# Substitutions in a nanobody against a PhoU domain-containing protein

## The starting design and how it sits

The target is a PhoU domain-containing protein from Dictyobacter; the chain shown may be one domain of it. The binder is a nanobody of 116 residues. Residues are numbered sequentially along each chain shown, not by an antibody scheme. All structures and binding effects described here are computed, and none has been measured in a laboratory.

Target sequence: MAGSQVAVLRQQIESICFSMNRGLSGLASGTARHTFIVHKHMELQSAQEQLAHVIGDEKSIVTMCEIYERSVVDG

Starting nanobody: QVQLVESGGGLVQPGGRLRLSCAASGFTISSADMQWYRQSPGTERELVAAIIAGDGTPDYGDSVKGRFTISRDNAKTTVYLEMNSLKPEDTATYYCSALRAPFVYWGRGTQVTVSS

In silico complex, binder last:
């Protein structure tokens, strides 16, 4: 059960990061871009906090940062 | 241990002025995007103003352009929202936000009420 829950939450984090990368490519500057960026990071934080309830704060933050780096920064 | 503490809210008459302050700690505010959001009961949070990391280019929601000014004082680690020509429609809880990717932080909010 916990392993399946971790896989689901990990997939959610990956999906949020992927959608963030694609959305940023399509948005001009301005308030729409600011709103999109903040909103996506709120979704990411919520998913990371849910993951933390299963695997703990430290592991969940490391997991989220690794996915973010791979998907948003490097991607 | 990032903290954002808003202050300066209150009750003011239409046409009035207020200055909100967001005291930030635990990070260098010029390295983050700083924003003011507001929220009325039953609505989603609405972006009011943003000041981006680095050179500090400001941006504003359409409903507040020309009336509100966001500014940043890096030495005092404080972000301000100067609010002029206040309208009843500006009544909301105002939240300071910092985006230091991948992390987003929020203050507790300060209430602004514009009423005759």
């Amino acid at each position: 059960m916990a392993g399946s829950q971790v896989a689901v939450l990990r997939q959610q984090i990956e999906s949020i990061c992927f959608s963030m990368n694609r959305g940023l490519s399509g948005l001009a500057s301005g308030t729409a871009r600011h709103t999109f960026i903040v909103h996506k990071h709120m979704e990411l934080q919520s998913a990371q906090e849910q993951l933390a309830h299963v695997i703990g704060d430290e592991k969940s933050i490391v997991t989220m940062c690794e996915i973010y780096e791979r998907s948003v920064v490097d991607g | 241990q990032v903290q954002l503490v808003e202050s300066g809210g209150g009750l003011v008459q239409p046409g009035g002025r207020l200055r909100l302050s967001c005291a930030a700690s635990g990070f260098t505010i010029s390295s983050a995007d700083m924003q003011w959001y507001r929220q009325s009961p039953g609505t989603e949070r609405e972006l009011v103003a943003a000041i981006i990391a680095g050179d500090g280019t400001p941006d504003y929601g359409d409903s507040v352009k020309g009336r509100f000014t966001i500014s940043r004082d890096n030495a005092k680690t404080t972000v301000y929202l100067e609010m002029n020509s206040l309208k009843p429609e500006d009544t909301a809880t105002y939240y300071c936000s910092a985006l230091r990717a991948p992390f987003v932080y929020w203050g507790r909010g300060t209430q602004v009420t514009v009423s005759s």

In the modelled complex the nanobody sits mainly on helical parts of the target, and CDR3 supplies much of the contact. F103 lies against the target's I61 and M64, P102 against M64 and Y68, A101 against Y68, and L99 against H41. V104 touches H41, M42 and Q45, and its backbone hydrogen-bonds to Q45. In CDR2, A50 meets H34, while D59 meets G30 and H34. The framework takes part too: Y37 reaches V38, L47 reaches T31 and H34, and W106 covers V38 and M42. The site is thus largely greasy around V38, M42, I61 and M64, with more polar groups at H34, H41 and Q45.

This nanobody is the first baseline. Each design below is compared with the baseline of its moment, and replaces it only where stated.

## V104->I

Position 104 lies late in CDR3, where the baseline valine touches the target's H41, M42 and Q45. The substitution adds one carbon to an already greasy side chain. Predicted affinity rises, and I104 is carried forward. Isoleucine keeps the valine's contacts and the backbone hydrogen bond to Q45, and also reaches V38. The likely reason is that a slightly larger hydrophobic side chain covers more of the greasy surface.

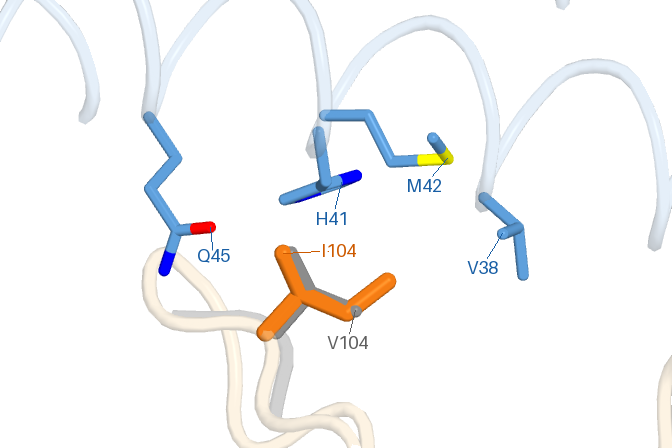
Close-up of V104->I, with the old side chain in gray, the new one in orange and the target's V38, H41, M42 and Q45 in blue. Each close-up shows one of several predicted models, with close polar atoms joined by dashes; the text follows the consensus of the predictions, so the two can differ.

## A101->S

In CDR3, A101 rests against the target's Y68. Serine is nearly as small, but brings a hydroxyl group. The substitution is predicted to be neutral, and the baseline keeps its alanine. S101 still touches Y68 and gains both contact and a hydrogen bond with H41, while the binder's Q35 loses its contact with V38. The gain and the loss may roughly cancel.

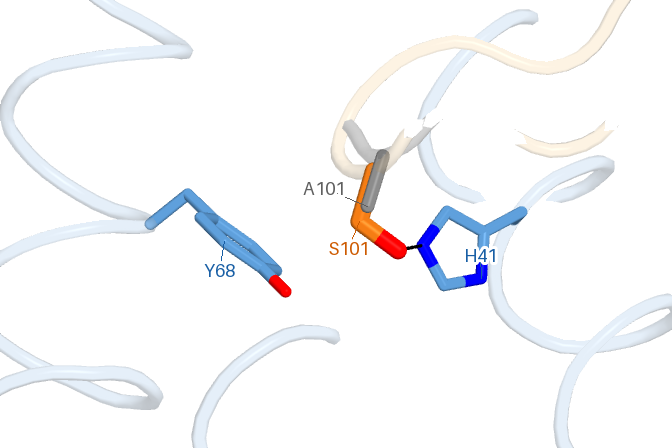
Close-up of A101->S, with the target's H41 and Y68.

## A50->G

A50, in CDR2, contributes a single methyl group against the target's H34. Glycine removes it. Predicted affinity stays about the same, so A50 remains. G50 has only marginal contact with H34, but nearby Q35 now hydrogen-bonds to H34, and the backbone of Y60 hydrogen-bonds to T31. These new polar contacts plausibly offset the lost methyl.

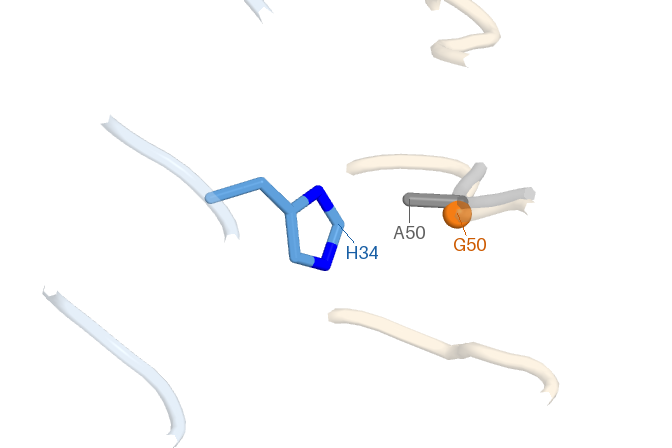
Close-up of A50->G, with the target's H34.

## D59->W/P102->L

This design changes two loops at once. In CDR2, D59 touches G30 and H34, and its side chain hydrogen-bonds to the backbone of T31; tryptophan replaces this small acid with a large aromatic. In CDR3, P102 sits against M64 and Y68, and leucine replaces its rigid ring with a flexible chain. The pair is predicted to impair binding severely, and neither substitution is kept. The prediction settles on no reliable placement, so there are no new contacts to interpret, and the pair alone cannot show which change does the harm.

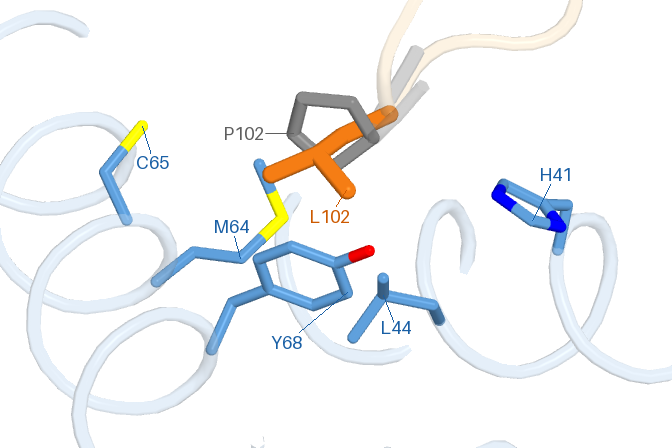
Close-up of P102->L, with the target's H41, L44, M64, C65 and Y68.

## A101->L

Here the small A101 beside Y68 becomes leucine, which is greasy like alanine but much bulkier. Predicted affinity falls sharply, and alanine stays. L101 touches both H41 and Y68, so the loss does not come from missing contact at this position. Q35 again loses V38, but that also happens with the neutral serine and cannot explain the result by itself. Sheer size is the likelier problem.

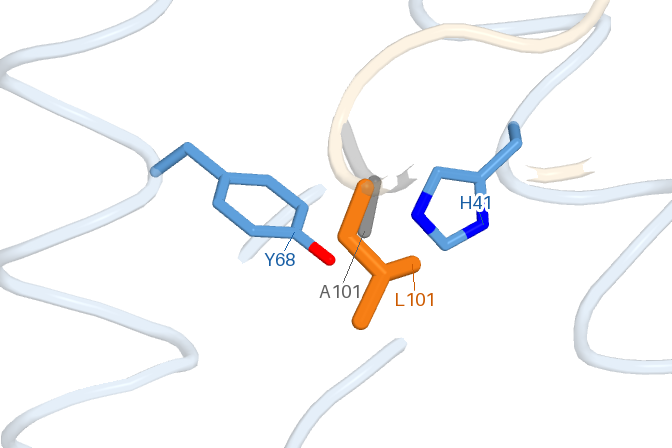
Close-up of A101->L, with the target's H41 and Y68.

## L99->F/F103->M

Two CDR3 residues change together. L99, which lies against H41, becomes the larger, aromatic phenylalanine; F103, which covers I61, M64 and C65, becomes methionine and loses its ring. The pair is predicted to be strongly deleterious, and the baseline is unchanged. No trustworthy bound arrangement emerges, so the contacts offer no explanation and the blame cannot be divided.

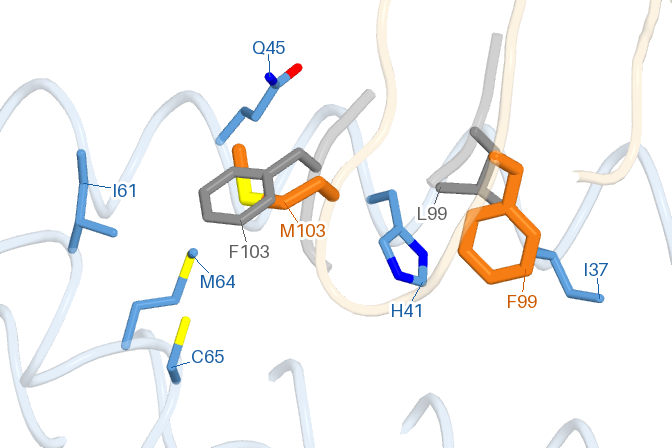
Close-up of L99->F and F103->M, with the target's I37, H41, Q45, I61, M64 and C65.

## F103->Y/I104->P

F103 again gives up its place against I61, M64 and C65, this time to tyrosine, which keeps the ring but adds a hydroxyl. Beside it, I104 touches V38, H41, M42 and Q45 and holds Q45 through its backbone; proline replaces it. Predicted affinity drops steeply, and both original residues stay. The computed pose is too uncertain to read contacts from. Proline has no backbone N–H to offer and restricts the chain, which may contribute, but the tyrosine is not tested separately here.

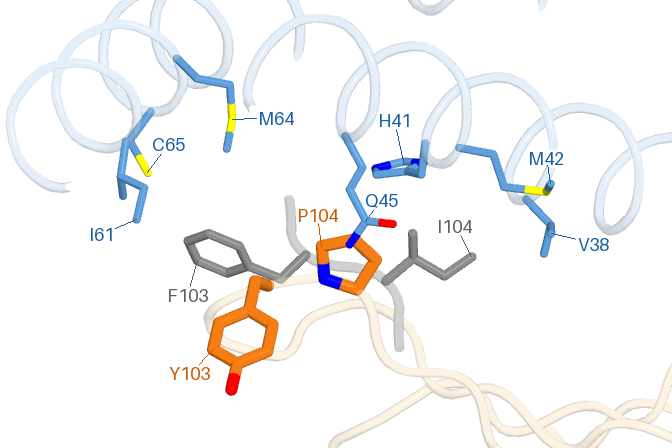
Close-up of F103->Y and I104->P, with the variant laid onto the earlier design's pose and the target's V38, H41, M42, Q45, I61, M64 and C65.

## L99->V/A101->S

This design shortens L99, which lies against H41, to valine, and brings serine back at position 101, where alanine touches Y68. Together the substitutions are predicted to improve binding, and both enter the baseline. V99 retains the contact with H41, S101 touches H41 and Y68 and hydrogen-bonds to H41, and P102 now also reaches C65. Since serine alone is predicted to be neutral, the gain probably depends on the valine, either by itself or in combination with the serine.

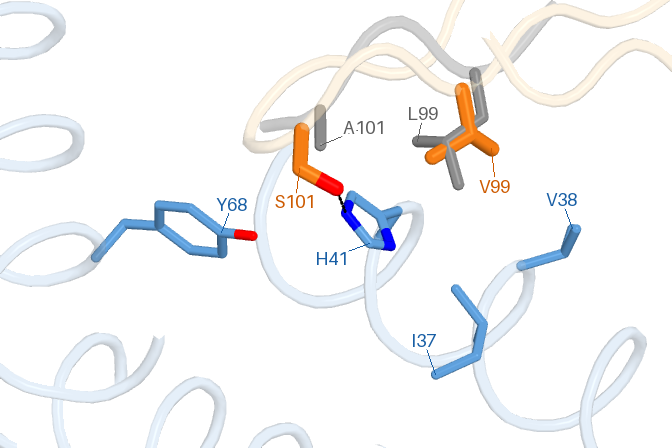
Close-up of L99->V and A101->S, with the target's I37, V38, H41 and Y68.

## D59->G

D59 lies in CDR2 against the target's G30. Glycine takes away the whole acidic side chain. Predicted affinity falls, and D59 stays. G59 keeps no steady contact with the target, so the simplest inference is that the aspartate side chain is useful at this edge of the interface.

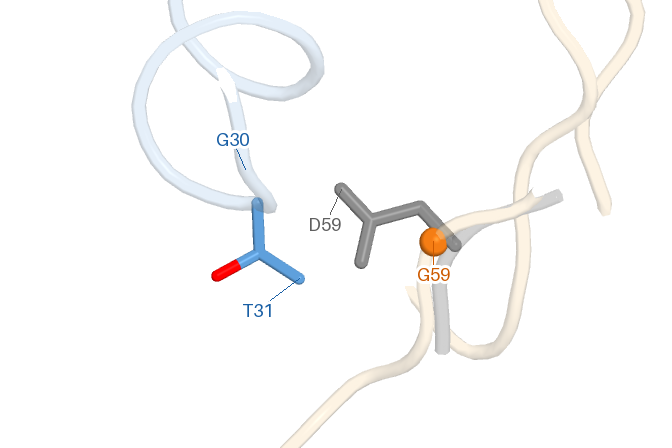
Close-up of D59->G, with the target's G30 and T31.

## Q35->H

Q35, in CDR1, touches the target's V38. Histidine substitutes an aromatic ring for the amide while remaining polar. The change is predicted to make no real difference, and glutamine is retained. H35 touches V38 just as Q35 does, which fits the unchanged prediction.

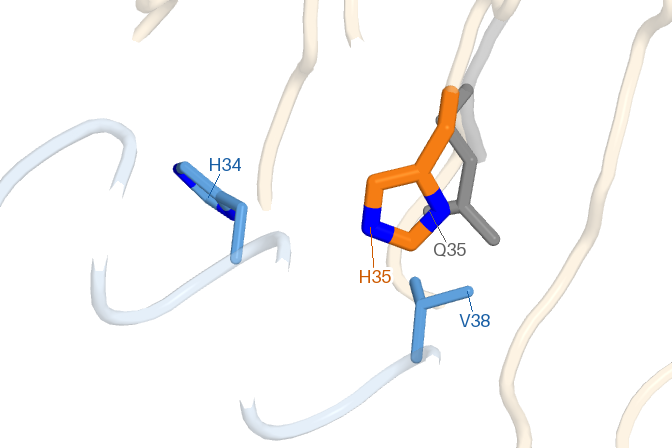
Close-up of Q35->H, with the target's H34 and V38.

## D59->E/S101->K

In CDR2, D59 beside G30 becomes glutamate, keeping its charge but gaining length. In CDR3, S101, which touches H41 and Y68 and hydrogen-bonds to H41, becomes the long, positively charged lysine. The combination is predicted to be deleterious, and the baseline stands. E59 still meets G30, whereas K101 keeps Y68 but loses H41. That points towards the lysine, though neither substitution is isolated.

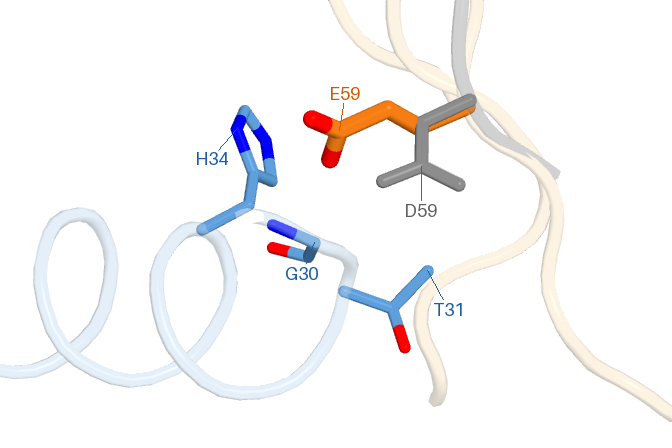
Close-up of D59->E, with the target's G30, T31 and H34.

## V99->N

V99 lies in CDR3 against H41. Asparagine is similar in size but polar. Predicted affinity falls heavily, and valine remains. N99 keeps the contact with H41 and even adds a hydrogen bond to it, so the contacts at this position do not account for the loss. A possible reason is the cost of placing a polar amide where a greasy side chain fits.

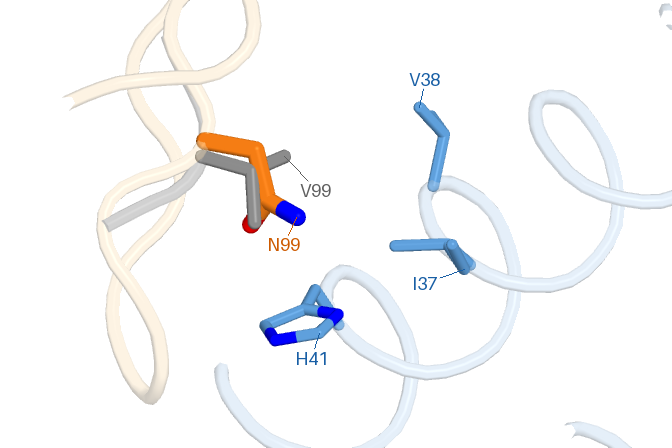
Close-up of V99->N, with the target's I37, V38 and H41.

## D59->E/P102->T

Glutamate returns at position 59, in place of the aspartate beside G30. With it, P102, which rests against M64, C65 and Y68, becomes threonine, losing the ring and gaining a hydroxyl. The pair is predicted to impair binding severely, and neither change is adopted. The model gives no dependable pose, so the cause cannot be read from contacts or assigned to one residue.

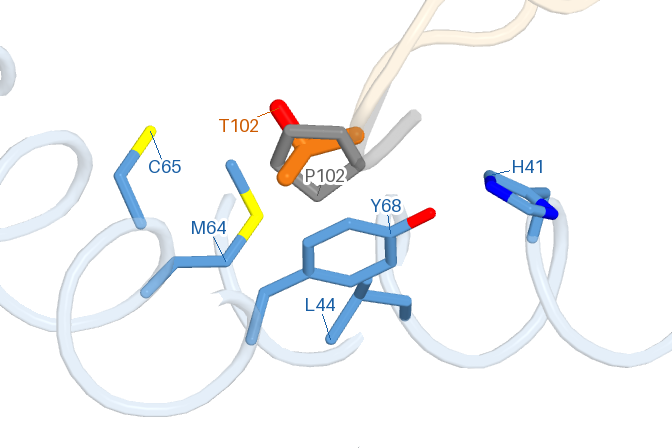
Close-up of P102->T, with the target's H41, L44, M64, C65 and Y68.

## F103->V/I104->W

This design reverses the sizes of two neighbours. F103, against I61, M64 and C65, shrinks to valine, while I104, which touches V38, H41, M42 and Q45 and holds Q45 through its backbone, grows to tryptophan. Predicted affinity falls steeply, and the baseline keeps both residues. V103 has only slight contact with the target. W104 still meets V38, H41 and M42, but Q45 is lost, including the backbone hydrogen bond. Contacts from L47 and S101 also shrink, and D59 exchanges its contact with G30 for a hydrogen bond to T31. The small valine probably fills the phenylalanine's place poorly, though the tryptophan may be equally at fault.

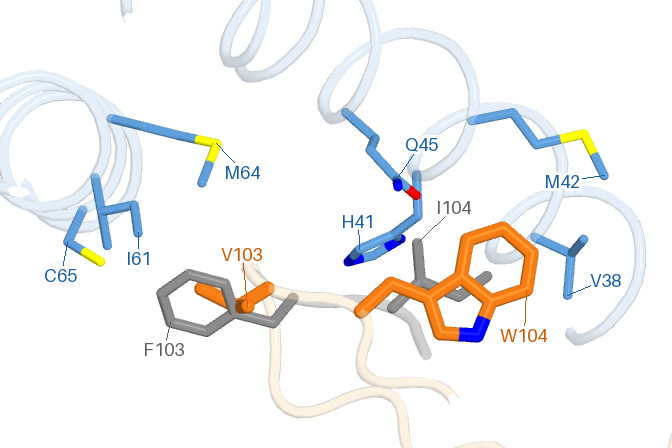
Close-up of F103->V and I104->W, with the target's V38, H41, M42, Q45, I61, M64 and C65.

## V99->M/F103->Y

V99, beside H41, becomes the longer methionine, and F103, against I61, M64 and C65, becomes tyrosine. The pair is predicted to be strongly deleterious, so neither is carried forward. Yet M99 touches I37 and V38 as well as H41, and Y103 keeps all three of the phenylalanine's partners. The contacts therefore do not explain the result. The extra hydroxyl in a greasy area is one possible cost, and the longer side chain at position 99 is another.

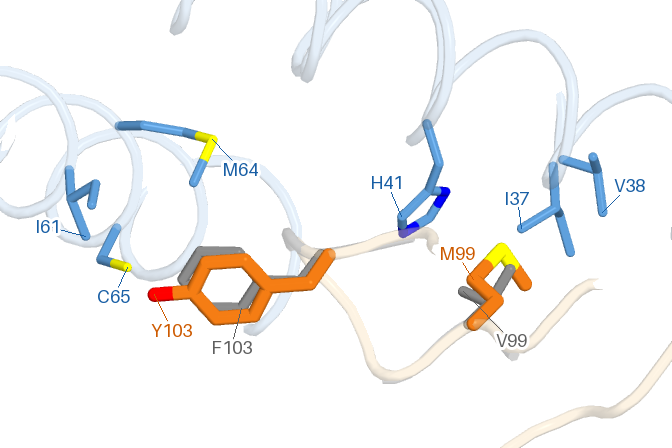
Close-up of V99->M and F103->Y, with the target's I37, V38, H41, I61, M64 and C65.

## S101->G

S101 touches H41 and Y68 and hydrogen-bonds to H41. Glycine removes its side chain altogether. Binding is predicted to be essentially unaffected, and serine stays in the baseline. G101 makes backbone hydrogen bonds to H41 and Y68, which may compensate for the missing side chain, although P102 loses C65.

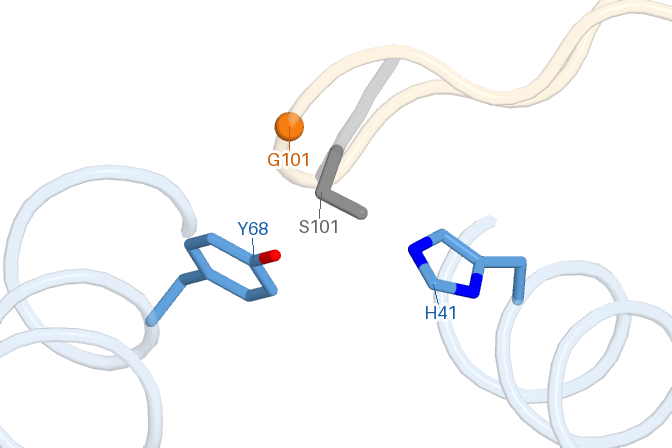
Close-up of S101->G, with the target's H41 and Y68.

## A50->G on the V99/S101 baseline

The CDR2 substitution that removes the methyl group beside H34 is now made in a baseline carrying V99 and S101. This time predicted affinity rises, and G50 is carried forward. G50 itself scarcely meets H34, but the binder's D33 forms a salt bridge with the target's R33, and L47 additionally touches T35. The benefit thus seems to come from neighbouring residues, and it depends on the surrounding sequence.

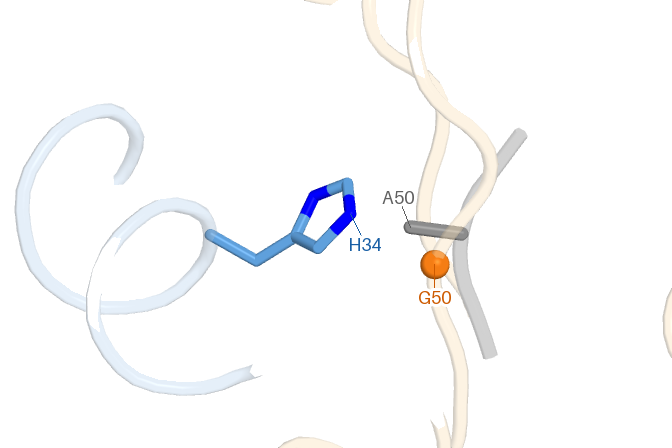
Close-up of A50->G in the later baseline, with the target's H34.

## P102->L on the G50 baseline

P102, against M64 and Y68, is replaced by leucine, now without any accompanying change. Predicted affinity falls sharply, and proline stays. L102 touches M64 and Y68 and adds C65, so greasy contact is not what is missing. S101, however, loses its side-chain contacts with H41 and Y68, keeping only a backbone hydrogen bond to H41. The more flexible leucine may disturb the loop around it.

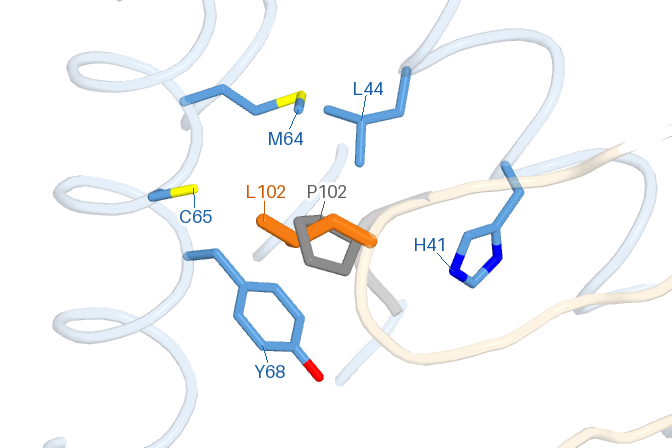
Close-up of P102->L in the later baseline, with the target's H41, L44, M64, C65 and Y68.

## The final design

The best design overall is the baseline that remains, which differs from the starting nanobody by A50->G, L99->V, A101->S and V104->I. Its predicted affinity is far better than that of the start, and its modelled interface is confident.

Final nanobody: QVQLVESGGGLVQPGGRLRLSCAASGFTISSADMQWYRQSPGTERELVAGIIAGDGTPDYGDSVKGRFTISRDNAKTTVYLEMNSLKPEDTATYYCSAVRSPFIYWGRGTQVTVSS

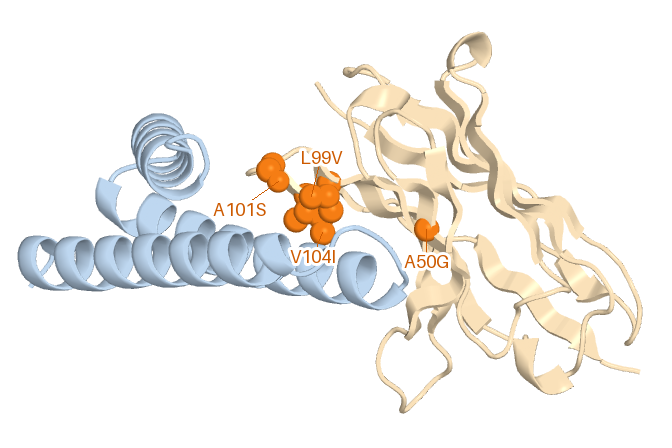
The whole final complex, with the target in pale blue, the binder in pale orange and the side chains that differ from the start as orange spheres.

## What this target wants from a binder

The predictions favor a compact, greasy CDR3 set against the target's helices. At position 104, isoleucine is preferred to valine, reaching V38, H41 and M42 while its backbone holds Q45. Proline and tryptophan fare badly there, but only alongside changes at F103. Phenylalanine at position 103 covers I61, M64 and C65, and every design that replaces it is predicted to be much worse. Each of those designs also changes another residue, so the case for F103 is strong but not isolated.

Position 99 suits a modest hydrophobic side chain beside H41. Valine appears in the improved pair, and asparagine alone is strongly unfavorable; phenylalanine and methionine also fail, though only in pairs. Position 101 wants something small: alanine, serine and glycine are predicted to be roughly interchangeable where compared directly, while leucine is much worse and lysine appears only in a weaker pair. Proline is best kept at position 102, since leucine alone is strongly deleterious even with its contacts intact. Threonine there is tested only in combination.

Towards the target's G30, T31, R33 and H34, the interface is more polar. Aspartate at position 59 is favored over glycine, while glutamate is never tested alone. Glycine at position 50 helps only in the later baseline, where D33 pairs with the target's R33. Position 35 accepts glutamine or histidine. Y37, L47 and W106 also contribute contacts, but they are never varied, so their importance is inferred from the model alone.

The broader lesson is that contacts are an incomplete guide. Several substitutions keep or add them and are still predicted to bind much worse. For this target, the predictions favor preserving F103 and P102, keeping position 101 small, avoiding a polar side chain at position 99, and retesting neutral substitutions when their surroundings change.